Editing an antibody Fv against a Nocardiopsaceae acyl carrier protein

The surface this antibody covers is a patch of short helices and loops on an acyl carrier protein from Nocardiopsaceae. A stretch of small side chains, proline, valine, alanine and threonine, leads up to a histidine, with a methionine and several acidic residues around it. Nothing here was measured in the laboratory: the structures and the effects on binding are all computed predictions.

Target sequence: MAEPLKMEEMVEIISTCAGVDTDPVTAATHTFEELGVDSLAVMGMVTEIEHRTGRRLAEGADSSPGPTDLLDLVNGTITKEA

Starting Fv: VH: EVQLQQSGPELVQPGASVKISCKTSGYIPTNEVIHWVKQSHGKSLEWIGGIITASDITSYKQSFKDKATLTVDKSSSTAYMELNSLTSEDSAVYYCATSRWDYWGQGTLVTVSA VL: DILLTQSPAILSVSPGERVSFSCRASQSVGKLLHWFQQRINGSPRLLIEYTSRLASGIPSRFSGSGSGTDFTLTINSVESEDIADYYCQQLYKLPFTFGSGTKLEIK

Computed backbone of the complex, before any changes:
């Protein structure tokens, strides 16, 4: 299963793990700080992504500046593992 | 350096359609958003919508939902905006911009003849 | 939609003077407000992001401040190349919206 994570899924994870409701275009435009997503929530999001993909994310994933950065890291990891 | 190159000016008749291109060059993030903005002569800027280039996810301002269609050709790194059913109120300069708003195209003048 | 009201519509100042541009939002946008410069026949140019963060390549004479509904762009010492229109933009809530603009004139 090497399908890339989509921004729609990232938005769902942000809602579930951080309680922030947003949309894909806004999420792709902003940092986590700008969205009001704190570092603890990002750590929970990393855990949720690892559960969904069955893979460990690279060190520093929970320090990603924004949803686009985390998404790129996730999809780079999946591509290399496949 | 990132550059956005838009297609040239368009002179069209009412009721016609026009398709504006926005070609990106240089390094951009994989999940870039291309925003589209309208500026009528002597007036402020109005966000039309945006498209996420990696996934084709779009968002539109409600007033443009039936007017504009945003697409991307990933193989050529080119975003497109098609405007349909043109009227004189659609005469404006149209811009594309990157997700962080730090790079803008040069603008495309669309003139709808009376 | 969030309305951004810029005032005044025109500022006329002499070179070297300090000038401030006002942008007021119809509801709180936190700090999610950008400022743009647009010279005649030019594309908009990002000056300030996130209320106060100076964009890359922008001279330090530009600064921004504010939060919530009341925002200010300041040019500490105006230069002739600063002749332009200035716009604020909120990115808090879709649709993203721009202010009405303030034209800067140099005497």
């Amino acid at each position: 299963m090497a399908e890339p994570l989509k921004m729609e899924e990232m938005v769902e994870i942000i809602s579930t793990c951080a309680g922030v409701d947003t949309d894909p275009v806004t999420a792709a435009t902003h940092t986590f700080e700008e969205l009001g997503v704190d570092s603890l929530a990002v750590m929970g999001m990393v855990t949720e992504i690892e559960h969904r993909t069955g893979r460990r994310l690279a060190e520093g994933a929970d320090s990603s500046p924004g949803p686009t950065d985390l998404l790129d890291l996730v999809n780079g990891t999946i591509t290399k593992e496949a | 350096e990132v550059q956005l190159q838009q297609s040239g000016p368009e002179l069209v008749q009412p009721g016609a359609s026009v398709k504006i291109s926005c070609k990106t060059s240089g390094y951009i993030p994989t999940n870039e958003v291309i925003h589209w903005v309208k500026q009528s002569h002597g007036k402020s800027l109005e966000w039309i919508g945006g498209i996420i280039t990696a996934s084709d996810i779009t968002s539109y301002k409600q007033s443009f939902k039936d007017k504009a269609t945003l697409t991307v050709d990933k193989s050529s790194s080119t975003a497109y905006m098609e405007l349909n059913s043109l009227t004189s109120e659609d005469s404006a300069v149209y811009y594309c911009a990157t997700s962080r708003w730090d790079y803008w195209g040069q603008g495309t003048l669309v003139t709808v003849s009376a | 939609d969030i309305l951004l009201t810029q005032s005044p519509a025109i500022l006329s100042v002499s070179p070297g003077e300090r000038v401030s541009f006002s942008c007021r939002a119809s509801q709180s946008v936190g700090k999610l407000l950008h400022w743009f410069q647009q010279r005649i026949n030019g594309s908009p140019r990002l000056l300030i992001e996130y209320t106060s963060r100076l964009a890359s390549g922008i001279p330090s004479r530009f600064s921004g401040s504010g939060s919530g509904t009341d925002f200010t762009l300041t040019i500490n010492s105006v230069e002739s190349e600063d002749i332009a229109d200035y716009y604020c933009q909120q990115l808090y809530k879709l649709p993203f919206t721009f202010g009405s603009g303030t034209k800067l004139e140099i005497k």

Binder residues carry H: for the heavy chain or L: for the light chain, and residues without a prefix belong to the target. Numbering runs sequentially along each chain and follows no antibody scheme. In the starting model, CDR-H2 lies against Met7, Glu8, Pro24, Val25 and Ala28, while CDR-H1 reaches Ala28, Thr68 and Asp72. The light chain covers Asp23, Thr26, His30 and Glu34, which forms a salt bridge with L:Arg53.

The first trial is L:L91T in CDR-L3, where the leucine rests against His30 and hydrogen bonds to it through the backbone. The edit is computed to be favorable, and this design becomes the current lead. Threonine keeps the backbone bond and adds one from its hydroxyl, so a small polar partner probably suits the imidazole better than a hydrocarbon does. Nearby, H:Arg100 gains a hydrogen bond to the Thr29 backbone, although L:Glu49 now sits close to the like charge of Glu34.

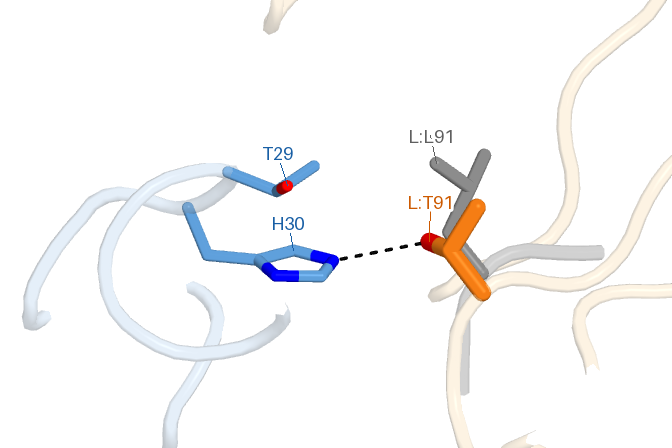
L:L91T beside Thr29 and His30, with the old side chain in gray, the new one in orange and target residues in blue. The close-ups each come from a single predicted structure, whose polar contacts are dashed; the description keeps to bonds found in a majority of the models.

Next comes H:I57Y in CDR-H2, replacing an isoleucine that touches Glu8 and Pro24. It outperforms the current lead in silico and is carried forward. The tyrosine holds those contacts and extends to Val25, while H:Asn31 picks up Leu71. The likely benefit is a flat ring that covers more of the nonpolar surface of Pro24 and Val25.

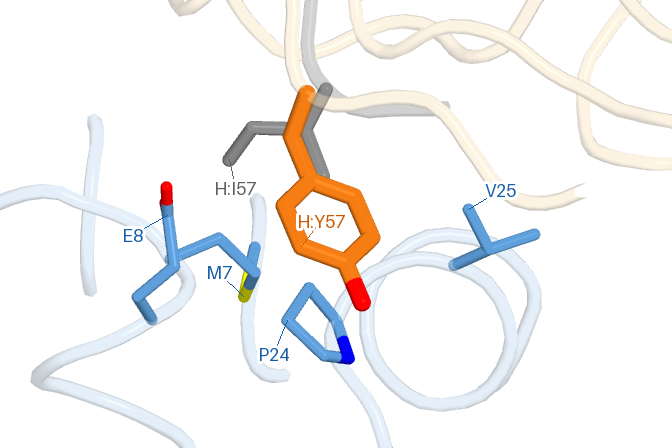
H:I57Y with Met7, Glu8, Pro24 and Val25.

The third trial pairs H:N31S with H:Y57F. The asparagine, in CDR-H1, lies against Thr68 and Leu71 and hydrogen bonds to Asp72; the tyrosine spans Glu8, Pro24 and Val25. Together the edits are computed to be unfavorable, and neither is kept. Serine retains Thr68 and the Asp72 bond but loses Leu71, and phenylalanine has the same neighbors as tyrosine. The cost could lie in the shorter reach at H:31, the missing hydroxyl at H:57, or both.

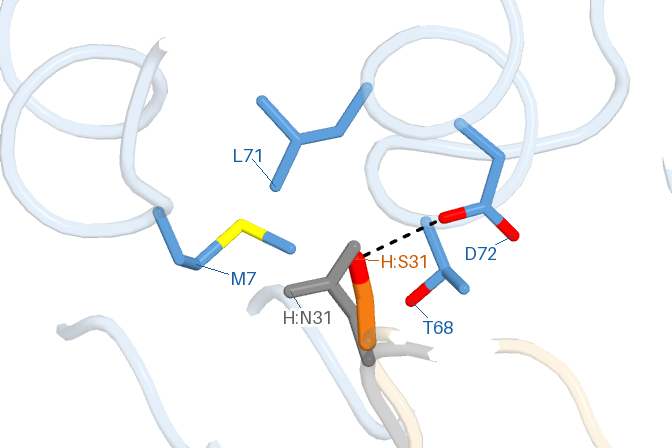
H:N31S with Met7, Thr68, Leu71 and Asp72.

The fourth trial combines H:S55E in CDR-H2 with L:F96Y in CDR-L3. The serine only grazes Glu8, and the phenylalanine sits on Thr26. This design outperforms the current lead in silico and takes its place. H:Glu55 lies along Lys6 and Met7 and accepts a hydrogen bond from the Met7 backbone. L:Tyr96 contacts Val25 and Thr26, bonding to both the backbone and side chain of the threonine. Elsewhere, H:Val33 shifts from Ala28 to Thr29, H:Ser99 meets Thr29, H:His35 loses its hydrogen bond to Thr29, and H:Asn31 leaves Leu71. Both new side chains plausibly help by satisfying exposed polar groups, but their shares cannot be separated.

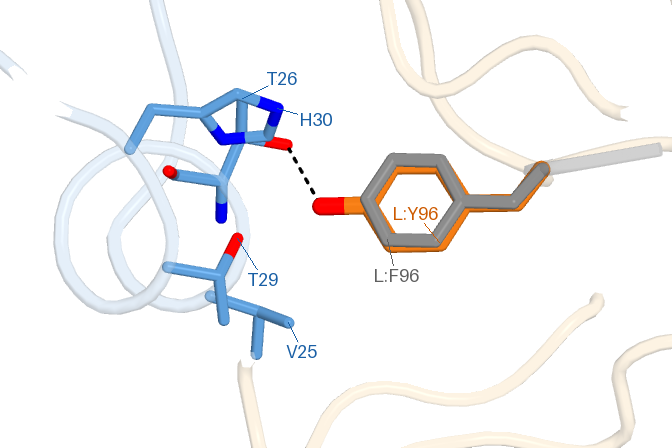
L:F96Y with Val25, Thr26, Thr29 and His30.

In CDR-H3, H:S99Q lengthens the serine that now rests on Thr29. The result is computed to be unfavorable, so serine stays. Despite its size, glutamine makes only glancing contact with Ala28 and Thr29, which suggests that it cannot settle where the short side chain fits.

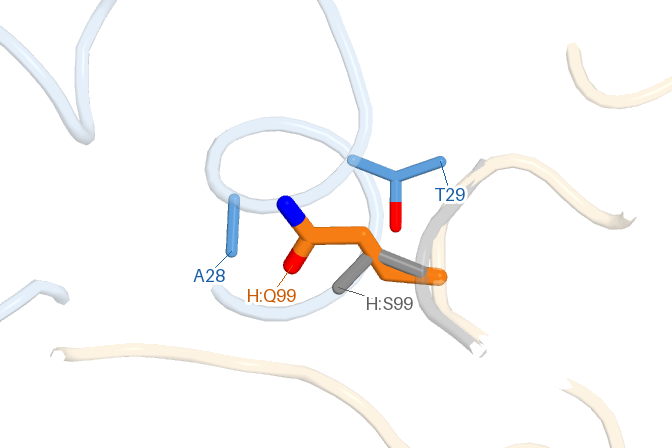
H:S99Q beside Ala28 and Thr29.

The sixth trial joins H:P29S in CDR-H1 to L:L94Q in CDR-L3. The proline has no consistent contact with the target, while the leucine leans on Asp23. In silico the pair underperforms by a wide margin and is dropped. Yet H:Ser29 hydrogen bonds to Asp72, and L:Gln94 to Asp23 and Thr26. The heavy chain also rearranges: H:Asn31 trades Thr68 for Leu71, H:Val33 returns to Ala28, and Thr29 loses H:Ser99 while regaining its bond with H:His35. The new hydrogen bonds may not repay the altered packing and the cost of stripping water from polar groups.

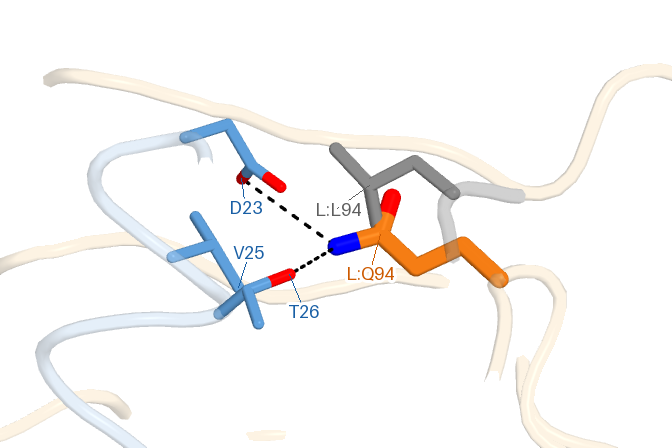
L:L94Q with Asp23, Val25 and Thr26.

L:L32F and L:Y50W are then tried together, in CDR-L1 and CDR-L2. The leucine touches His30 and Glu34, and the tyrosine lies against Glu34. The combination is computed to be unfavorable, leaving the current lead in place. Phenylalanine keeps His30 but loses Glu34, and tryptophan finds no partner beyond Glu34. The added bulk seems to buy no useful coverage, though either edit could be responsible.

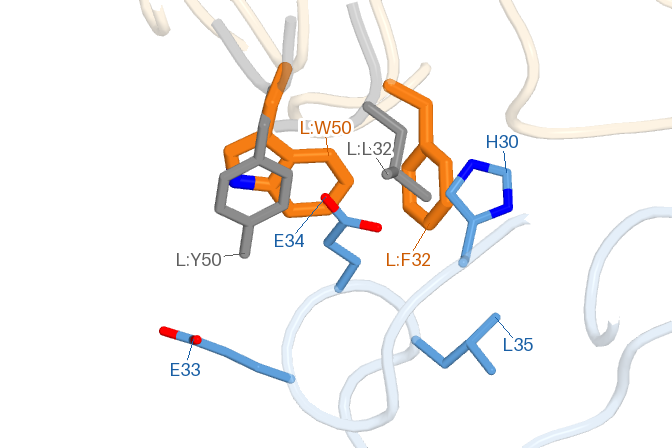
L:L32F and L:Y50W with His30, Glu33, Glu34 and Leu35.

The eighth trial takes H:P29S alone, again replacing the proline that has no regular partner on the target. It is computed to be about neutral and is not adopted. The serine now merely brushes Asp72. This points to L:L94Q, by itself or in combination with H:P29S, as the source of the large loss in the sixth trial.

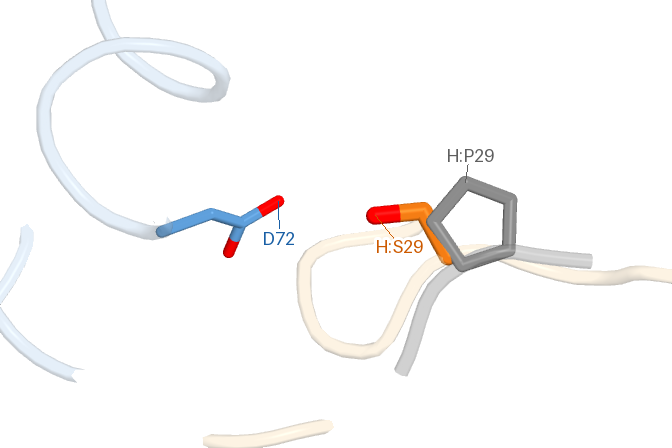
H:P29S beside Asp72.

L:L54R changes a CDR-L2 leucine that makes no lasting contact with the target. In silico the variant comes out roughly level with the current lead, which is retained. The arginine does not engage the target either, presumably because it is too far away to pair with a carboxylate. A contact appears between H:Tyr27 and Glu81, without evident benefit.

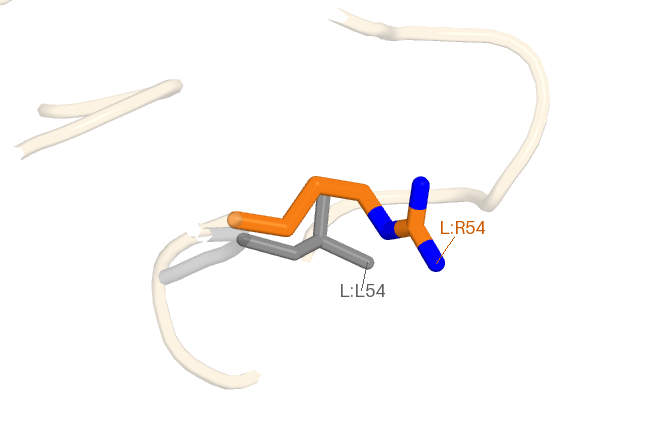
L:L54R, with no target residue close enough to be drawn.

The tenth trial combines H:Y57W and H:S99R, replacing the tyrosine over Glu8, Pro24 and Val25 and the serine against Thr29. It is computed to be strongly unfavorable, and both edits are discarded. Tryptophan holds Pro24 and Val25 but loses Glu8. Arginine gives up the Thr29 contact and hydrogen bonds to Thr68 and the Ala28 backbone. Either larger residue may fit its site poorly, and the new bonds evidently do not compensate.

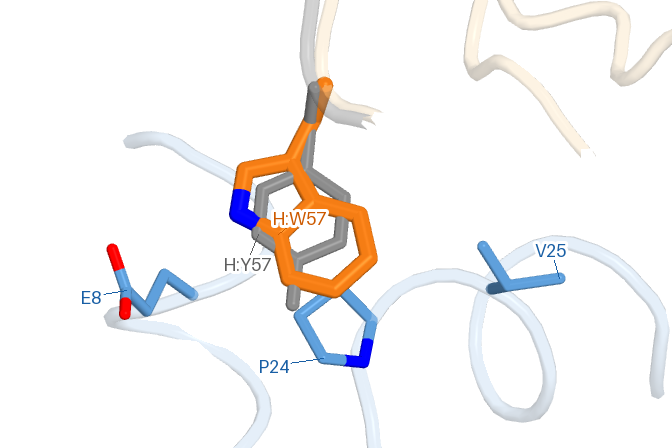
H:Y57W, as modelled in the paired trial, with Glu8, Pro24 and Val25.

H:Y57W is next made alone, at the same tyrosine covering Glu8, Pro24 and Val25. It underperforms in silico and is set aside. The indole touches the same residues, so the local contacts do not explain the result, although H:Asn31 loses its hydrogen bond to Asp72, perhaps through a small shift of the heavy chain. The loss is milder than with the pair, suggesting that H:S99R added a penalty there.

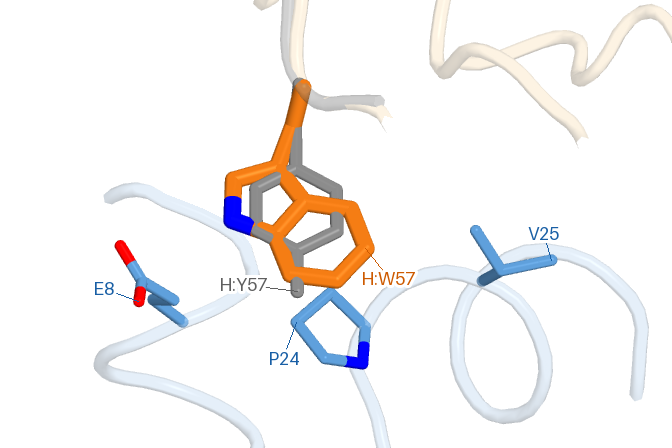
H:Y57W as a single edit, with Glu8, Pro24 and Val25.

The twelfth trial makes H:Y57D and H:S99Y, exchanging the ring on Glu8, Pro24 and Val25 and the serine on Thr29. This design underperforms the current lead severely in silico and is not kept. The model cannot place it on the target reliably, so there are no new contacts to read. On chemical grounds, aspartate would remove nonpolar cover and put a negative charge near Glu8, while tyrosine might crowd Thr29, but both ideas are conjecture.

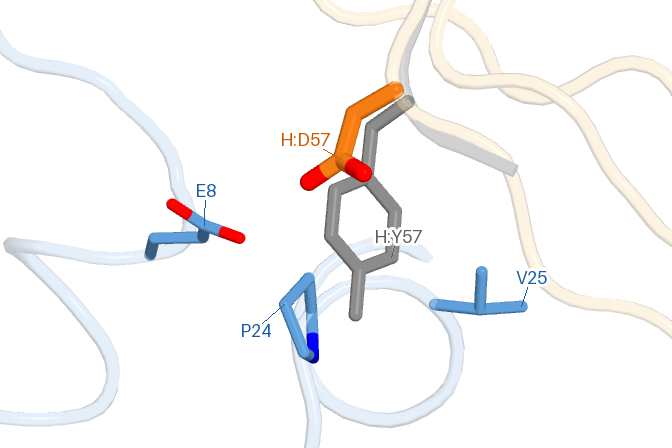
H:Y57D with Glu8, Pro24 and Val25.

L:T91N replaces the threonine that hydrogen bonds to His30. The edit is computed to be unfavorable, and threonine remains. Asparagine only skims Thr26 and His30, without the hydrogen bond, and H:Ile52 loses a contact with Val25. Taken with the original leucine, this suggests that polarity alone is not enough and that the placement of the threonine hydroxyl matters.

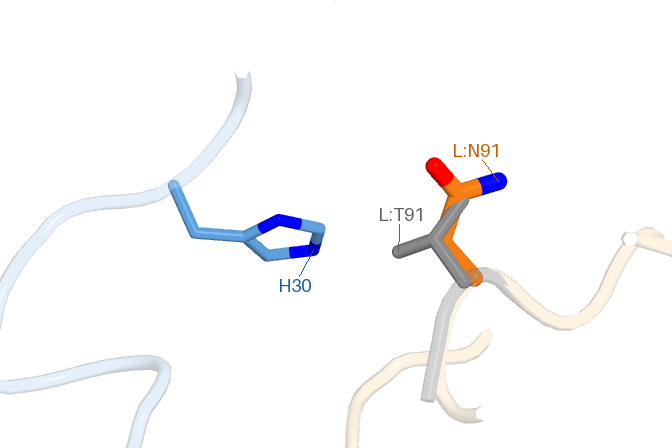
L:T91N beside His30.

L:Y96W changes the tyrosine that rests on Val25 and Thr26 and hydrogen bonds to the latter. In silico it underperforms, so the current lead stands. Tryptophan spreads across Val25, Thr26, Thr29 and His30 but loses the bonds to Thr26. H:Val33 and H:Ser99 come off Thr29 and L:Leu94 leaves Asp23, while the heavy chain gains contacts with Ala28, Leu71 and Thr79. A well-placed hydroxyl appears to be worth more here than a broader ring.

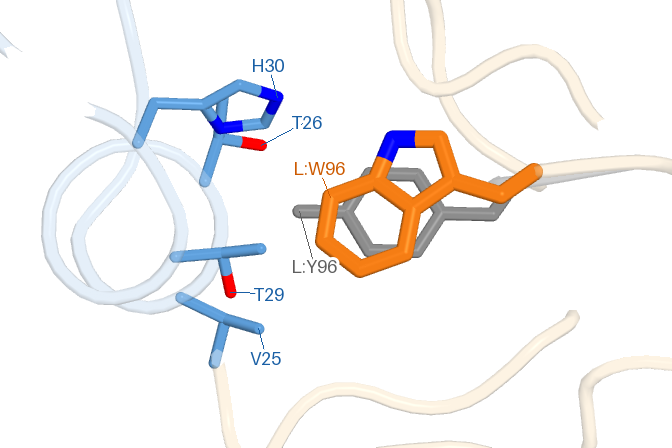
L:Y96W with Val25, Thr26, Thr29 and His30.

In CDR-H3, H:R100Y replaces an arginine that hydrogen bonds to the Thr29 backbone and forms a salt bridge with Glu34. The effect is computed to be strongly unfavorable, and the arginine is retained. Tyrosine simply lies against Thr29, making neither polar interaction. So large a loss from a single edit suggests that the guanidinium, able to serve a carbonyl and a carboxylate at once, is an anchor of the modelled interface.

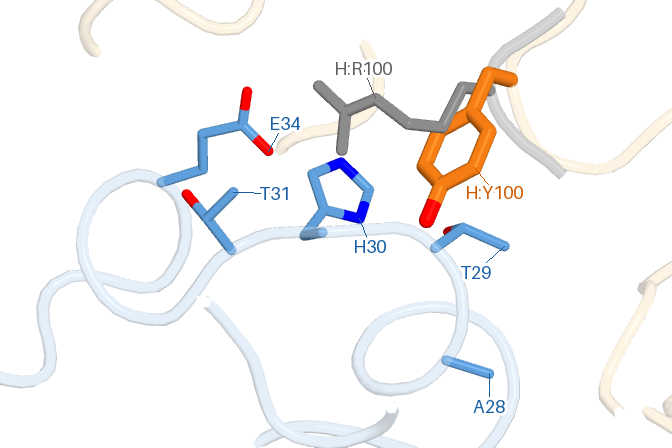
H:R100Y with Ala28, Thr29, His30, Thr31 and Glu34.

H:I52L alters the CDR-H2 isoleucine that sits among Met7, Pro24, Val25 and Ala28. The variant underperforms in silico and is not carried forward. Leucine keeps only Met7, and L:Tyr96 loses Val25. Since the two side chains are isomers, the difference is probably one of shape, with the beta branch of isoleucine better matched to this nonpolar patch.

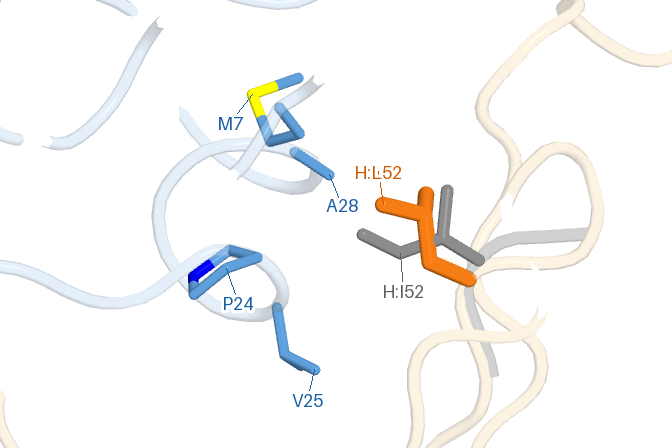
H:I52L with Met7, Pro24, Val25 and Ala28.

The best design overall is the one from the fourth trial, carrying H:S55E, H:I57Y, L:L91T and L:F96Y. It far outperforms the starting Fv in silico, and its interface is predicted with confidence.

Final Fv: VH: EVQLQQSGPELVQPGASVKISCKTSGYIPTNEVIHWVKQSHGKSLEWIGGIITAEDYTSYKQSFKDKATLTVDKSSSTAYMELNSLTSEDSAVYYCATSRWDYWGQGTLVTVSA VL: DILLTQSPAILSVSPGERVSFSCRASQSVGKLLHWFQQRINGSPRLLIEYTSRLASGIPSRFSGSGSGTDFTLTINSVESEDIADYYCQQTYKLPYTFGSGTKLEIK

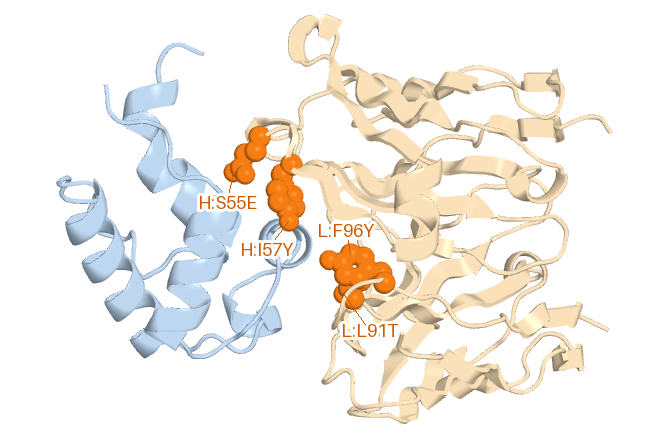
The whole final complex, with the target in pale blue, the binder in pale orange and the side chains that differ from the start as orange spheres.

Against this target, the predictions favor closely fitted cover of the patch around Met7, Pro24, Val25 and Ala28, with isoleucine at H:52 and tyrosine at H:57. Alongside it they favor precisely placed polar groups: arginine at H:100 for the Thr29 backbone and Glu34, threonine at L:91 for His30, and tyrosine at L:96 for Thr26. Glutamate at H:55 reaches the Met7 backbone, though it was never tested alone. H:99 does best as a small serine. The evidence for keeping H:Asn31, L:Leu32, L:Tyr50 and L:Leu94 rests on paired edits and is less direct.

The predictions disfavor tryptophan in place of the interface tyrosines, long side chains at H:99 and, most clearly among the single edits, loss of the arginine at H:100. Single edits at H:29 and L:54, off the contact surface, make little difference. Extra bulk and extra hydrogen bonds do not by themselves improve predicted binding; they seem to help only where the side chain fits the surface beneath it.